Biochemist: The target is an archaeal NikR C-terminal nickel-binding domain protein: MAASITISYERDATKGQISEIQHSFGDIISTFLHAHVDEDYCLEVIVVKGEADTIRKLVDAFRTNEYISQIKVSILKTPKKPST

The starting antibody Fv is: VH: QVQLQESGPGLVKPSETLSLTCTVSGGSISDDDDVWGWIRQPPGKGLEWIGSILGSGSTFYNPSLKSRVTISVDTSKNQFSLKMNSMTAADTAVYYCARVGYFYRYGRLVRERSLFEYWGQGTLVTVSS VL: QSALTQPPSVSGAPGQRVAISCTGSSADIAVRSRKHWYQQLPRTAPKLLIYGNTKRPSGVPDRFSGSQSGTSASLVITGLQPEDEADYFCQSSDFLAITWVFGTGTKVTVL

The predicted pose of the binder on its target:
Amino acid sequence: MAASITISYERDATKGQISEIQHSFGDIISTFLHAHVDEDYCLEVIVVKGEADTIRKLVDAFRTNEYISQIKVSILKTPKKPST
Amino acid sequence: QVQLQESGPGLVKPSETLSLTCTVSGGSISDDDDVWGWIRQPPGKGLEWIGSILGSGSTFYNPSLKSRVTISVDTSKNQFSLKMNSMTAADTAVYYCARVGYFYRYGRLVRERSLFEYWGQGTLVTVSS
Amino acid sequence: QSALTQPPSVSGAPGQRVAISCTGSSADIAVRSRKHWYQQLPRTAPKLLIYGNTKRPSGVPDRFSGSQSGTSASLVITGLQPEDEADYFCQSSDFLAITWVFGTGTKVTVL
């Protein structure tokens, strides 16, 4: 399963929480893009590949995190073709 | 404005299951990113977080209660619910439902995911024979 | 289980300053996270008083202020009023365990 997770978060001194979450899910993170939106917010696009359950746990960790302003998730499930 | 109202029985017999519903008005429960919570307060005591649910349906429970708590959401009724099995006298408390808050930060309206801004009035649940 | 410890009670005369601490183990993620404070008047639901350590929602008087230094957070009430007699709770969260944690609570008595 693959997904892209777009997050915006506060740029204050506690950015370490976002990094700590990403470190905890390092096995599914393929790459990420980081950009400064302005003085107060960062934007990241995180590309993940792995088990659906593990990806969901990462999304849940962001959806409940005190520094995350916005989150958008695009999940790609490859449909299993019927057996013939 | 968002308003929350708890409903359910005020009296539960020991060993039975408590079932409470929180009805949401003035807003929608359907946003996957909103946090909804159940908190209780035994008479004369402090607040205890029971569990939370995201609009997406993901649930999180207080580890001390996890084995007997289920929280669910029904977006078609704009409600979320608490079930707590094996009730005892120690579970006598006021039960509150609550919602995450939204505040202006740096000129934007943002979700404060780690707090509860909107609270129901609370409903007293007494566990007695 | 994480614990946020508050004094059981504090008291002051009208016009005085009272402070309420919120502390715990430095190993606890919830103790190191942002603190929020709630006021609970008798027989009412909790009301958010301070959020994000220091911020006041609209309608909260500026005699209420919050701070955090390391593993200790504090709520200060200056110019204590009779209507400030209530229970006060700190609250935070653990971003890895995905839990919400309330402090033990403090009763403020106005003498």

Where does it sit?

Structural biologist: These structures and binding effects are all predictions and may be mistaken. Numbering is sequential along each chain; antibody residues are marked VH or VL, and unmarked ones are the target's. The Fv covers two helices, one bearing Gln17, Glu20 and Ile21, the other Asp60, Arg63 and Thr64. It also reaches the loop around Glu66 and a patch formed by Glu10, Asp40 and Tyr41.

Biochemist: What happens in the first trial, with VH Phe60His and VH Tyr106Phe?

Structural biologist: VH Phe60 lies against Asp60 and Thr64, and VH Tyr106 against Glu10, Asp40 and Tyr41. The pair gives a poorer predicted binder. The histidine hydrogen-bonds to Asp60 but leaves Thr64, while the new phenylalanine keeps the tyrosine's neighbors. VL Arg34 also loses a hydrogen bond to the Glu66 backbone. Either mutation could be responsible.

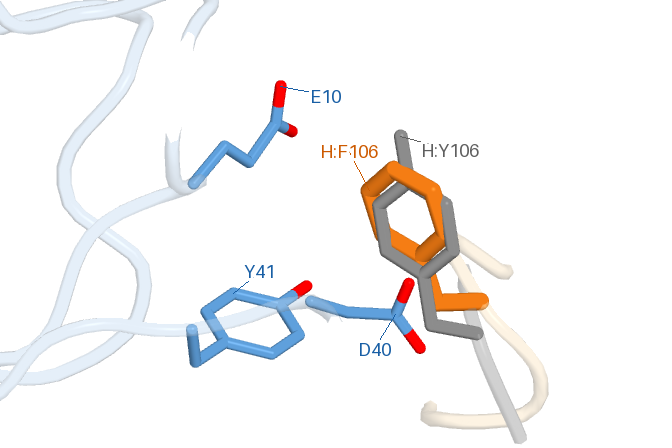
VH Tyr106Phe beside Glu10, Asp40 and Tyr41, with the old side chain gray, the new one orange and target residues blue. The close-ups each come from a single predicted structure, whose polar contacts are dashed; the text goes by what most predictions agree on, which may be fewer bonds.

Biochemist: And VH Tyr106Phe with VH Val35Ile and VL Ser93His?

Structural biologist: VH Val35 only grazes Arg63, as VL Ser93 does Glu66. Predicted binding is essentially unchanged. The isoleucine reaches Thr64 and the histidine bonds to its backbone, but VL Arg34 trades a backbone hydrogen bond for a salt bridge with Glu66. Gains and losses may cancel.

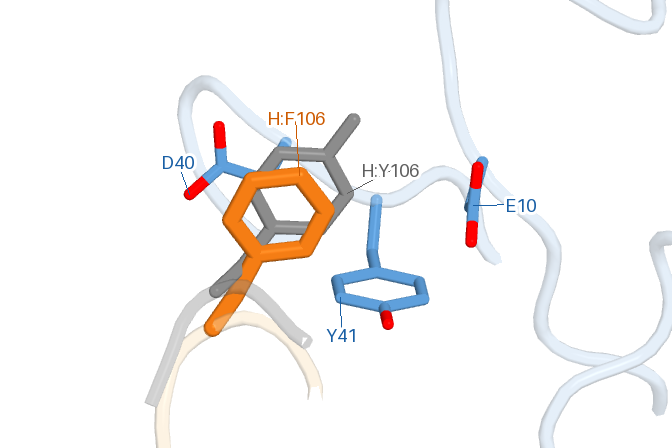
VH Tyr106Phe with Glu10, Asp40 and Tyr41.

Biochemist: What about VH Asp33Trp with VH Tyr106Thr?

Structural biologist: VH Asp33 forms a salt bridge with Arg63, and VH Tyr106 covers the Glu10 patch. The modelled interaction gets weaker. Tryptophan spreads over Arg63, Ile68, Gln70 and Ile71, while threonine touches only Asp40, and VH Arg113 loses contacts along the loop. The added bulk probably cannot repay the lost charge pair and ring.

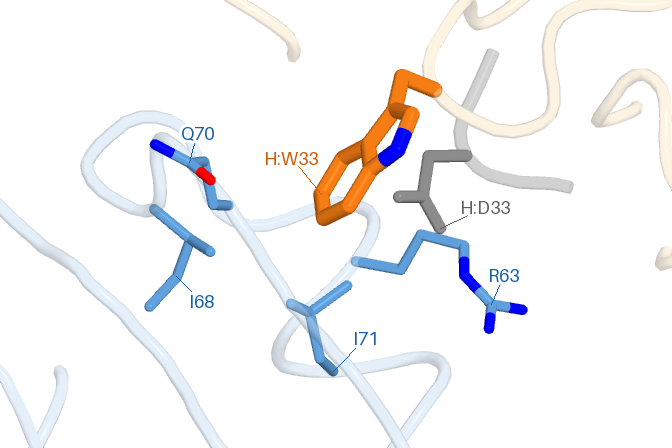
VH Asp33Trp with Arg63, Ile68, Gln70 and Ile71.

Biochemist: How do VH Ser58Asn, VL Ser33Ala and VL Leu96Glu fare?

Structural biologist: VH Ser58 hydrogen-bonds to Asp60, VL Ser33 brushes Gln17 and Glu66, and VL Leu96 rests on Glu20 and Ile21. This design is predicted to bind far more weakly, and no reliable placement emerges. A carboxylate beside acidic Glu20 and hydrophobic Ile21 is a plausible cause, though it isn't tested alone.

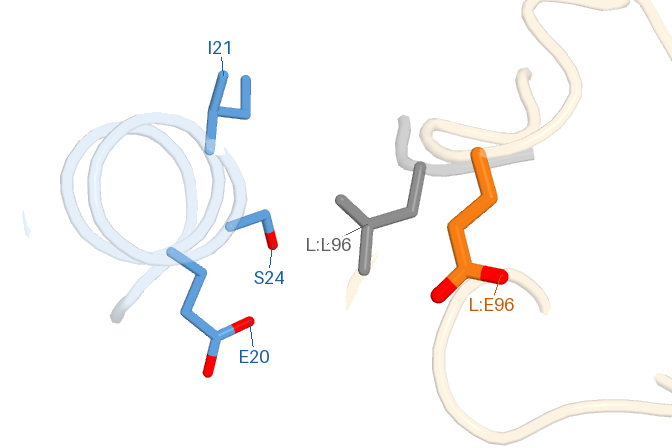
VL Leu96Glu with Glu20, Ile21 and Ser24.

Biochemist: Suppose VH Ser58Asn comes with VH Asp32Glu?

Structural biologist: The serine bonds to Asp60, and the aspartate pairs with Arg63. The combination is computed to be unfavorable. Both interactions survive, but VL Arg34 loses its Glu10 salt bridge and VH Arg113 slips off Asn65 and Ile68. Longer side chains may nudge the Fv out of position.

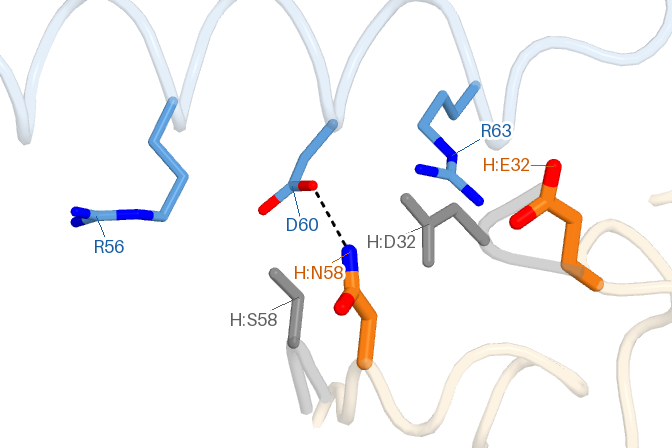
VH Ser58Asn and VH Asp32Glu with Arg56, Asp60 and Arg63.

Biochemist: What of VH Val35Ile and VH Tyr106Phe with VL Ile29Pro?

Structural biologist: The valine skims Arg63, the tyrosine covers its patch, and VL Ile29 has no lasting target contact. The modelled interaction gets stronger, making this the best design so far. VH Ile35 meets Thr64, and VH Phe106 holds the patch. VL Arg32 gains a salt bridge to Glu20, VL Ser33 bonds to Gln17 and VH Ser114 to Glu66, although VH Asp32 releases Arg63. The proline stays off the target but might shape CDR-L1; its share isn't isolated.

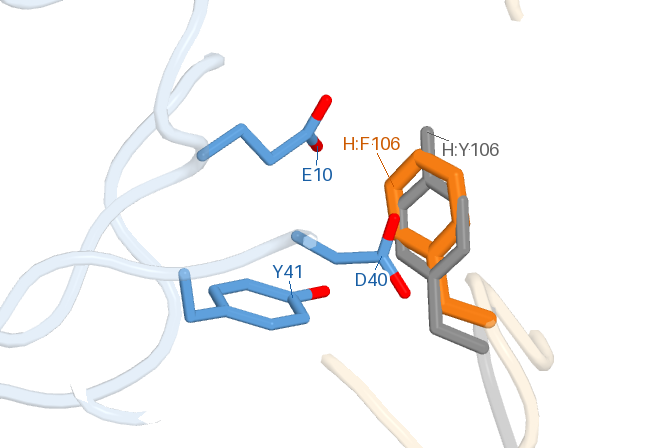
VH Tyr106Phe against Glu10, Asp40 and Tyr41.

Biochemist: Building on that, what do VH Arg105Phe and VL Phe95Ile do?

Structural biologist: VH Arg105 pairs with Glu10, and VL Phe95 lies across Gln17, Glu20 and Ile21. The result is a much poorer predicted binder, with no dependable pose. Removing both a charge pair and a broad ring likely takes away two anchors.

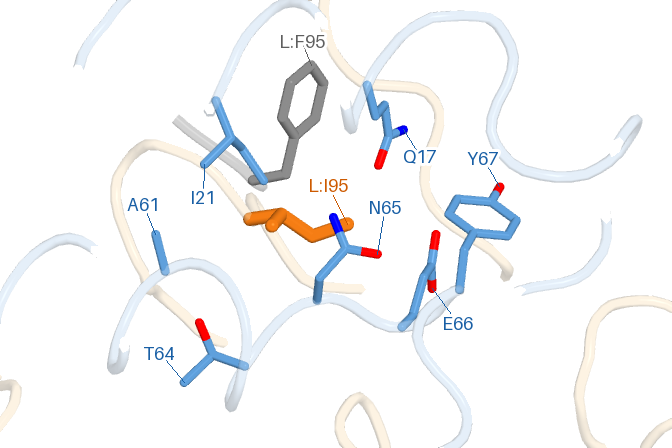
VL Phe95Ile with Gln17, Ile21, Ala61 and Thr64 through Tyr67.

Biochemist: And VH Ser56Thr with VL Phe95Pro?

Structural biologist: VH Ser56 scarcely reaches Arg63, while VL Phe95 spans those three helix residues. Together they are computed to be strongly unfavorable. Threonine remains peripheral, and proline keeps only Gln17. Lost coverage of Glu20 and Ile21 seems the likelier cause.

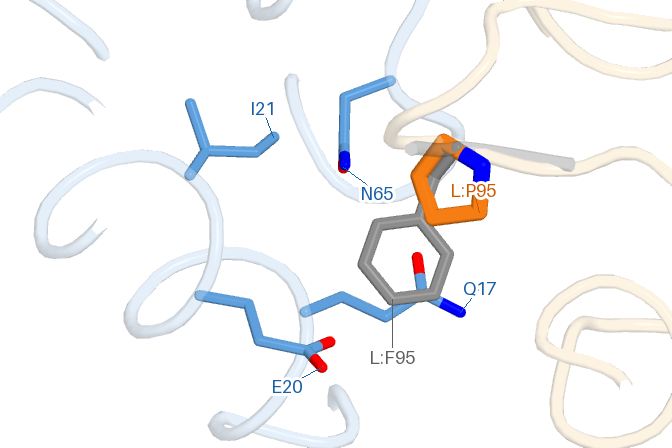
VL Phe95Pro with Gln17, Glu20, Ile21 and Asn65.

Biochemist: What comes of VL Lys55Gly with VL Ser93His?

Structural biologist: VL Lys55 makes no regular target contact, and VL Ser93 just brushes Glu66. This version is predicted to bind more tightly, so both mutations stay. Histidine reaches far enough to hydrogen-bond to the Thr64 backbone, and VH Arg108 gains a salt bridge to Asp40. Those bonds may help, but the histidine also appears in the neutral trial, and the glycine could act indirectly.

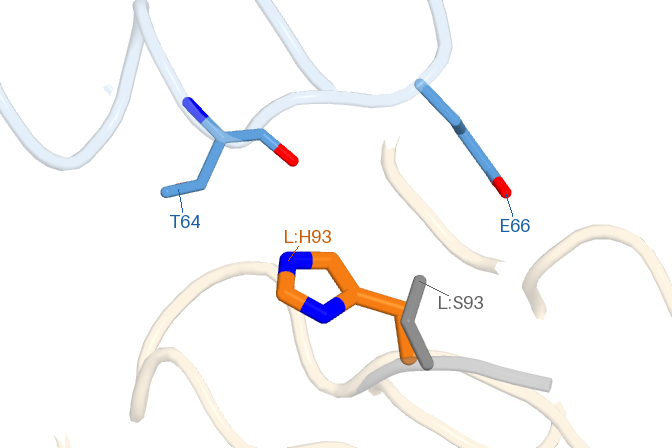
VL Ser93His with Thr64 and Glu66.

Biochemist: Next, VH Phe60Lys and VH Arg108Trp?

Structural biologist: VH Phe60 covers Asp60 and Thr64; VH Arg108 pairs with Asp38 and Asp40 and leans on Tyr41. The modelled interaction gets much weaker, and the Fv docks differently. Lysine now meets Glu66 and Tyr67, and tryptophan meets Gln70 and Lys72. Giving up the ring and the charge pairs probably destabilizes the original arrangement.

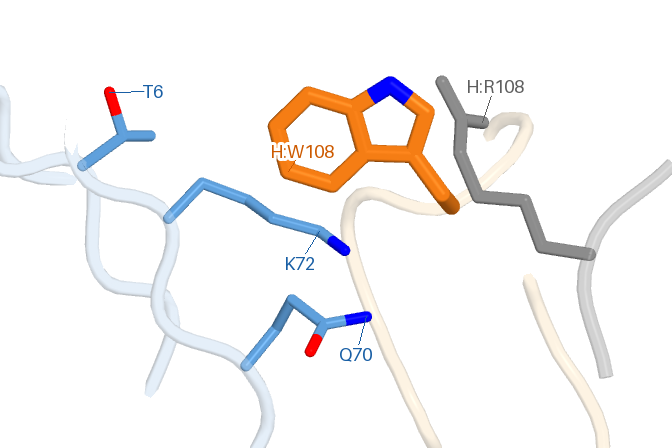
VH Arg108Trp with Thr6, Gln70 and Lys72, the old binder laid onto the new pose.

Biochemist: How about VH Ser114Asn with VL Trp100Lys?

Structural biologist: VH Ser114 hydrogen-bonds to Glu66, and VL Trp100 presses on Thr64. The design is predicted to bind much more weakly. Asparagine bonds to the Thr64 backbone instead, lysine finds no steady partner, and VH Ile35 loses Thr64 too. That suggests the nonpolar cover around this threonine matters.

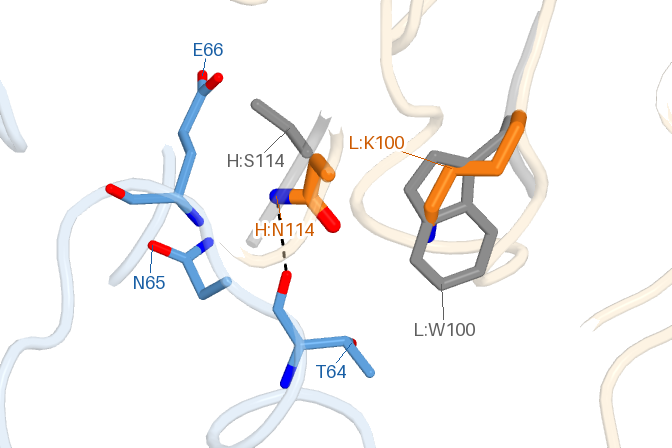
VH Ser114Asn and VL Trp100Lys with Thr64, Asn65 and Glu66.

Biochemist: And VH Trp36Leu with VH Phe60His?

Structural biologist: VH Trp36 has no stable target contact, while VH Phe60 sits on Asp60 and Thr64. This is a better predicted binder and becomes the best design so far. Histidine hydrogen-bonds to Asp60 and VL His93 settles against Thr64, though VH Arg108 loses its Asp40 bridge. Since VH Phe60His makes that same bond in the weaker first trial, its value may depend on context, perhaps on the leucine, which itself stays off the target.

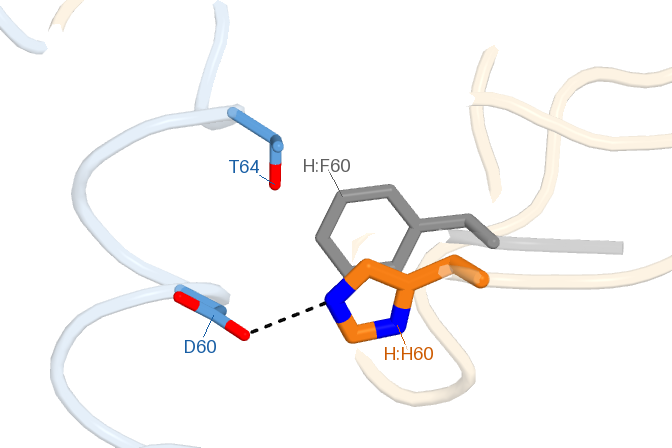
VH Phe60His with Asp60 and Thr64.

Biochemist: What follows from VL Phe95Ile with VL Ile98Asp?

Structural biologist: VL Phe95 covers Gln17, Glu20 and Ile21, and VL Ile98 nestles against Asp60, Ala61 and Thr64. The pair is computed to be highly unfavorable, leaving the pose uncertain. Beyond the missing ring, an aspartate here would probably repel Asp60 and sit badly against Ala61.

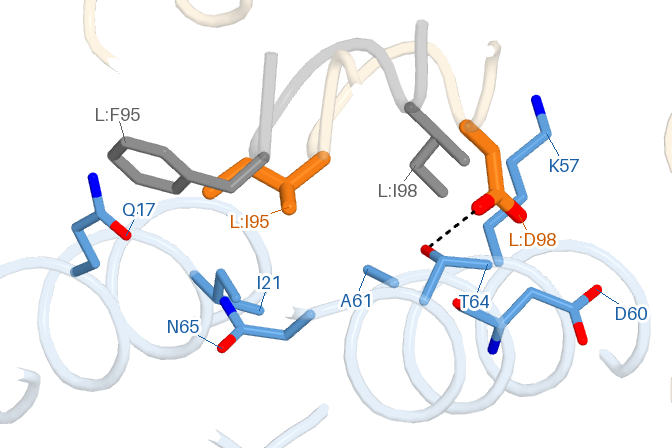
VL Phe95Ile and VL Ile98Asp with Gln17, Ile21, Lys57, Asp60, Ala61, Thr64 and Asn65.

Biochemist: And VH Ser56Glu with VL Phe95Leu?

Structural biologist: VH Ser56 lies at the fringe of Asp60 and Arg63, and VL Phe95 on its helix. They yield a far poorer predicted binder. Glutamate pairs with Arg63, but VH Asp33 loses that bridge. Leucine touches Gln17 and Asn65, abandoning Glu20 and Ile21, so it apparently cannot stand in for the ring.

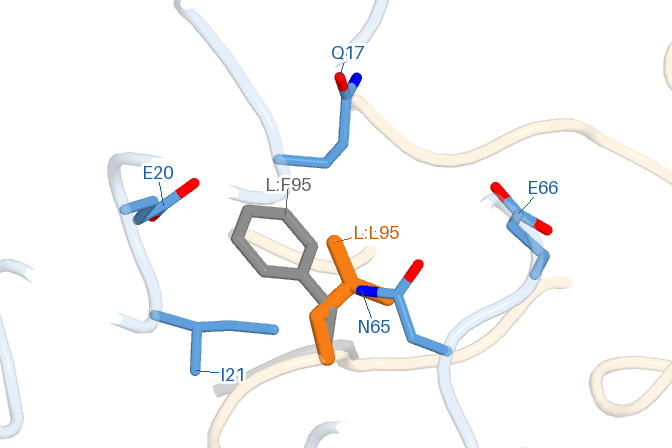
VL Phe95Leu with Gln17, Glu20, Ile21, Asn65 and Glu66.

Biochemist: What about VH Leu54Arg with VL Ser33Thr?

Structural biologist: VH Leu54 rests on Asp60 and Thr64, and VL Ser33 bonds to Gln17. The modelled interaction gets far weaker. Threonine loses that bond, and arginine lies against like-charged Arg63, which may explain why the VH Asp33 bridge, the VH His60 bond and the VH Ile35 contact disappear.

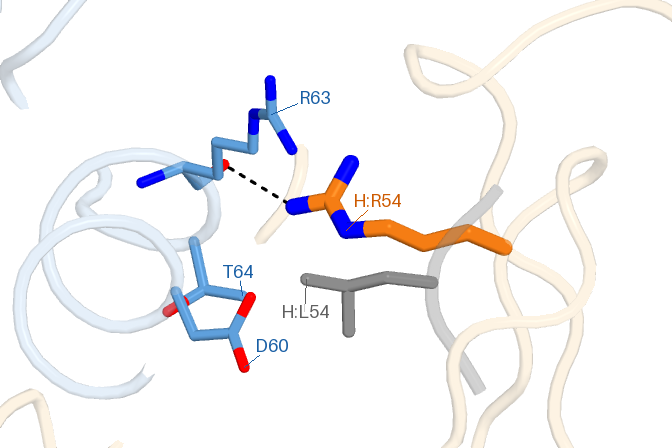
VH Leu54Arg with Asp60, Arg63 and Thr64.

Biochemist: Which design comes out best overall?

Structural biologist: The one carrying VH Val35Ile, Trp36Leu, Phe60His and Tyr106Phe, plus VL Ile29Pro, Lys55Gly and Ser93His. It is predicted to bind far more tightly than the start, with a confidently modelled interface: VH: QVQLQESGPGLVKPSETLSLTCTVSGGSISDDDDILGWIRQPPGKGLEWIGSILGSGSTHYNPSLKSRVTISVDTSKNQFSLKMNSMTAADTAVYYCARVGYFYRFGRLVRERSLFEYWGQGTLVTVSS VL: QSALTQPPSVSGAPGQRVAISCTGSSADPAVRSRKHWYQQLPRTAPKLLIYGNTGRPSGVPDRFSGSQSGTSASLVITGLQPEDEADYFCQSHDFLAITWVFGTGTKVTVL

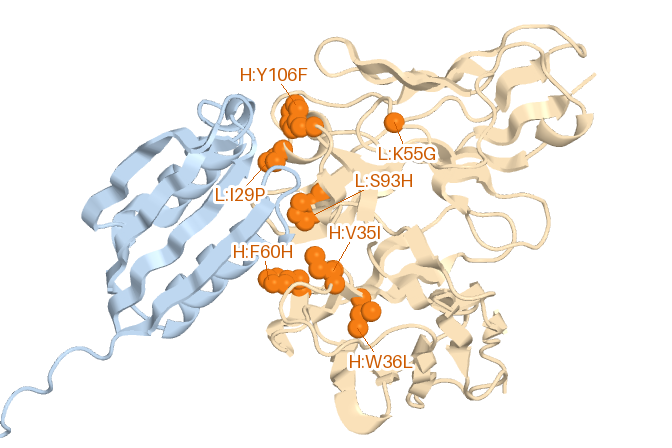
The final complex, target pale blue and binder pale orange, with side chains that differ from the start as orange spheres.

Biochemist: So what does this target want?

Structural biologist: The predictions favor nonpolar cover around Thr64 from VH Ile35, VH Leu54, VL Ile98 and VL Trp100, with VL His93 bonding to it. They favor rings at VL 95, over Ile21, and VH 106, over Tyr41. Around these, charges are complementary: VH Arg105 and VL Arg34 with Glu10, VL Arg32 with Glu20, and VH Asp33 with Arg63. Hydrogen bonds run from VH Ser58 and VH His60 to Asp60, VL Ser33 to Gln17, VH Ser114 to Glu66, and VH Arg113 to the backbone of Arg63, Ile68 and Ser69.

Every trial mixes mutations, so individual roles remain inferences. Still, the predictions argue against replacing VL Phe95 with smaller residues, removing the CDR-H3 arginines at 105 and 108, or putting charges at VH 54 or VL 96, 98 and 100.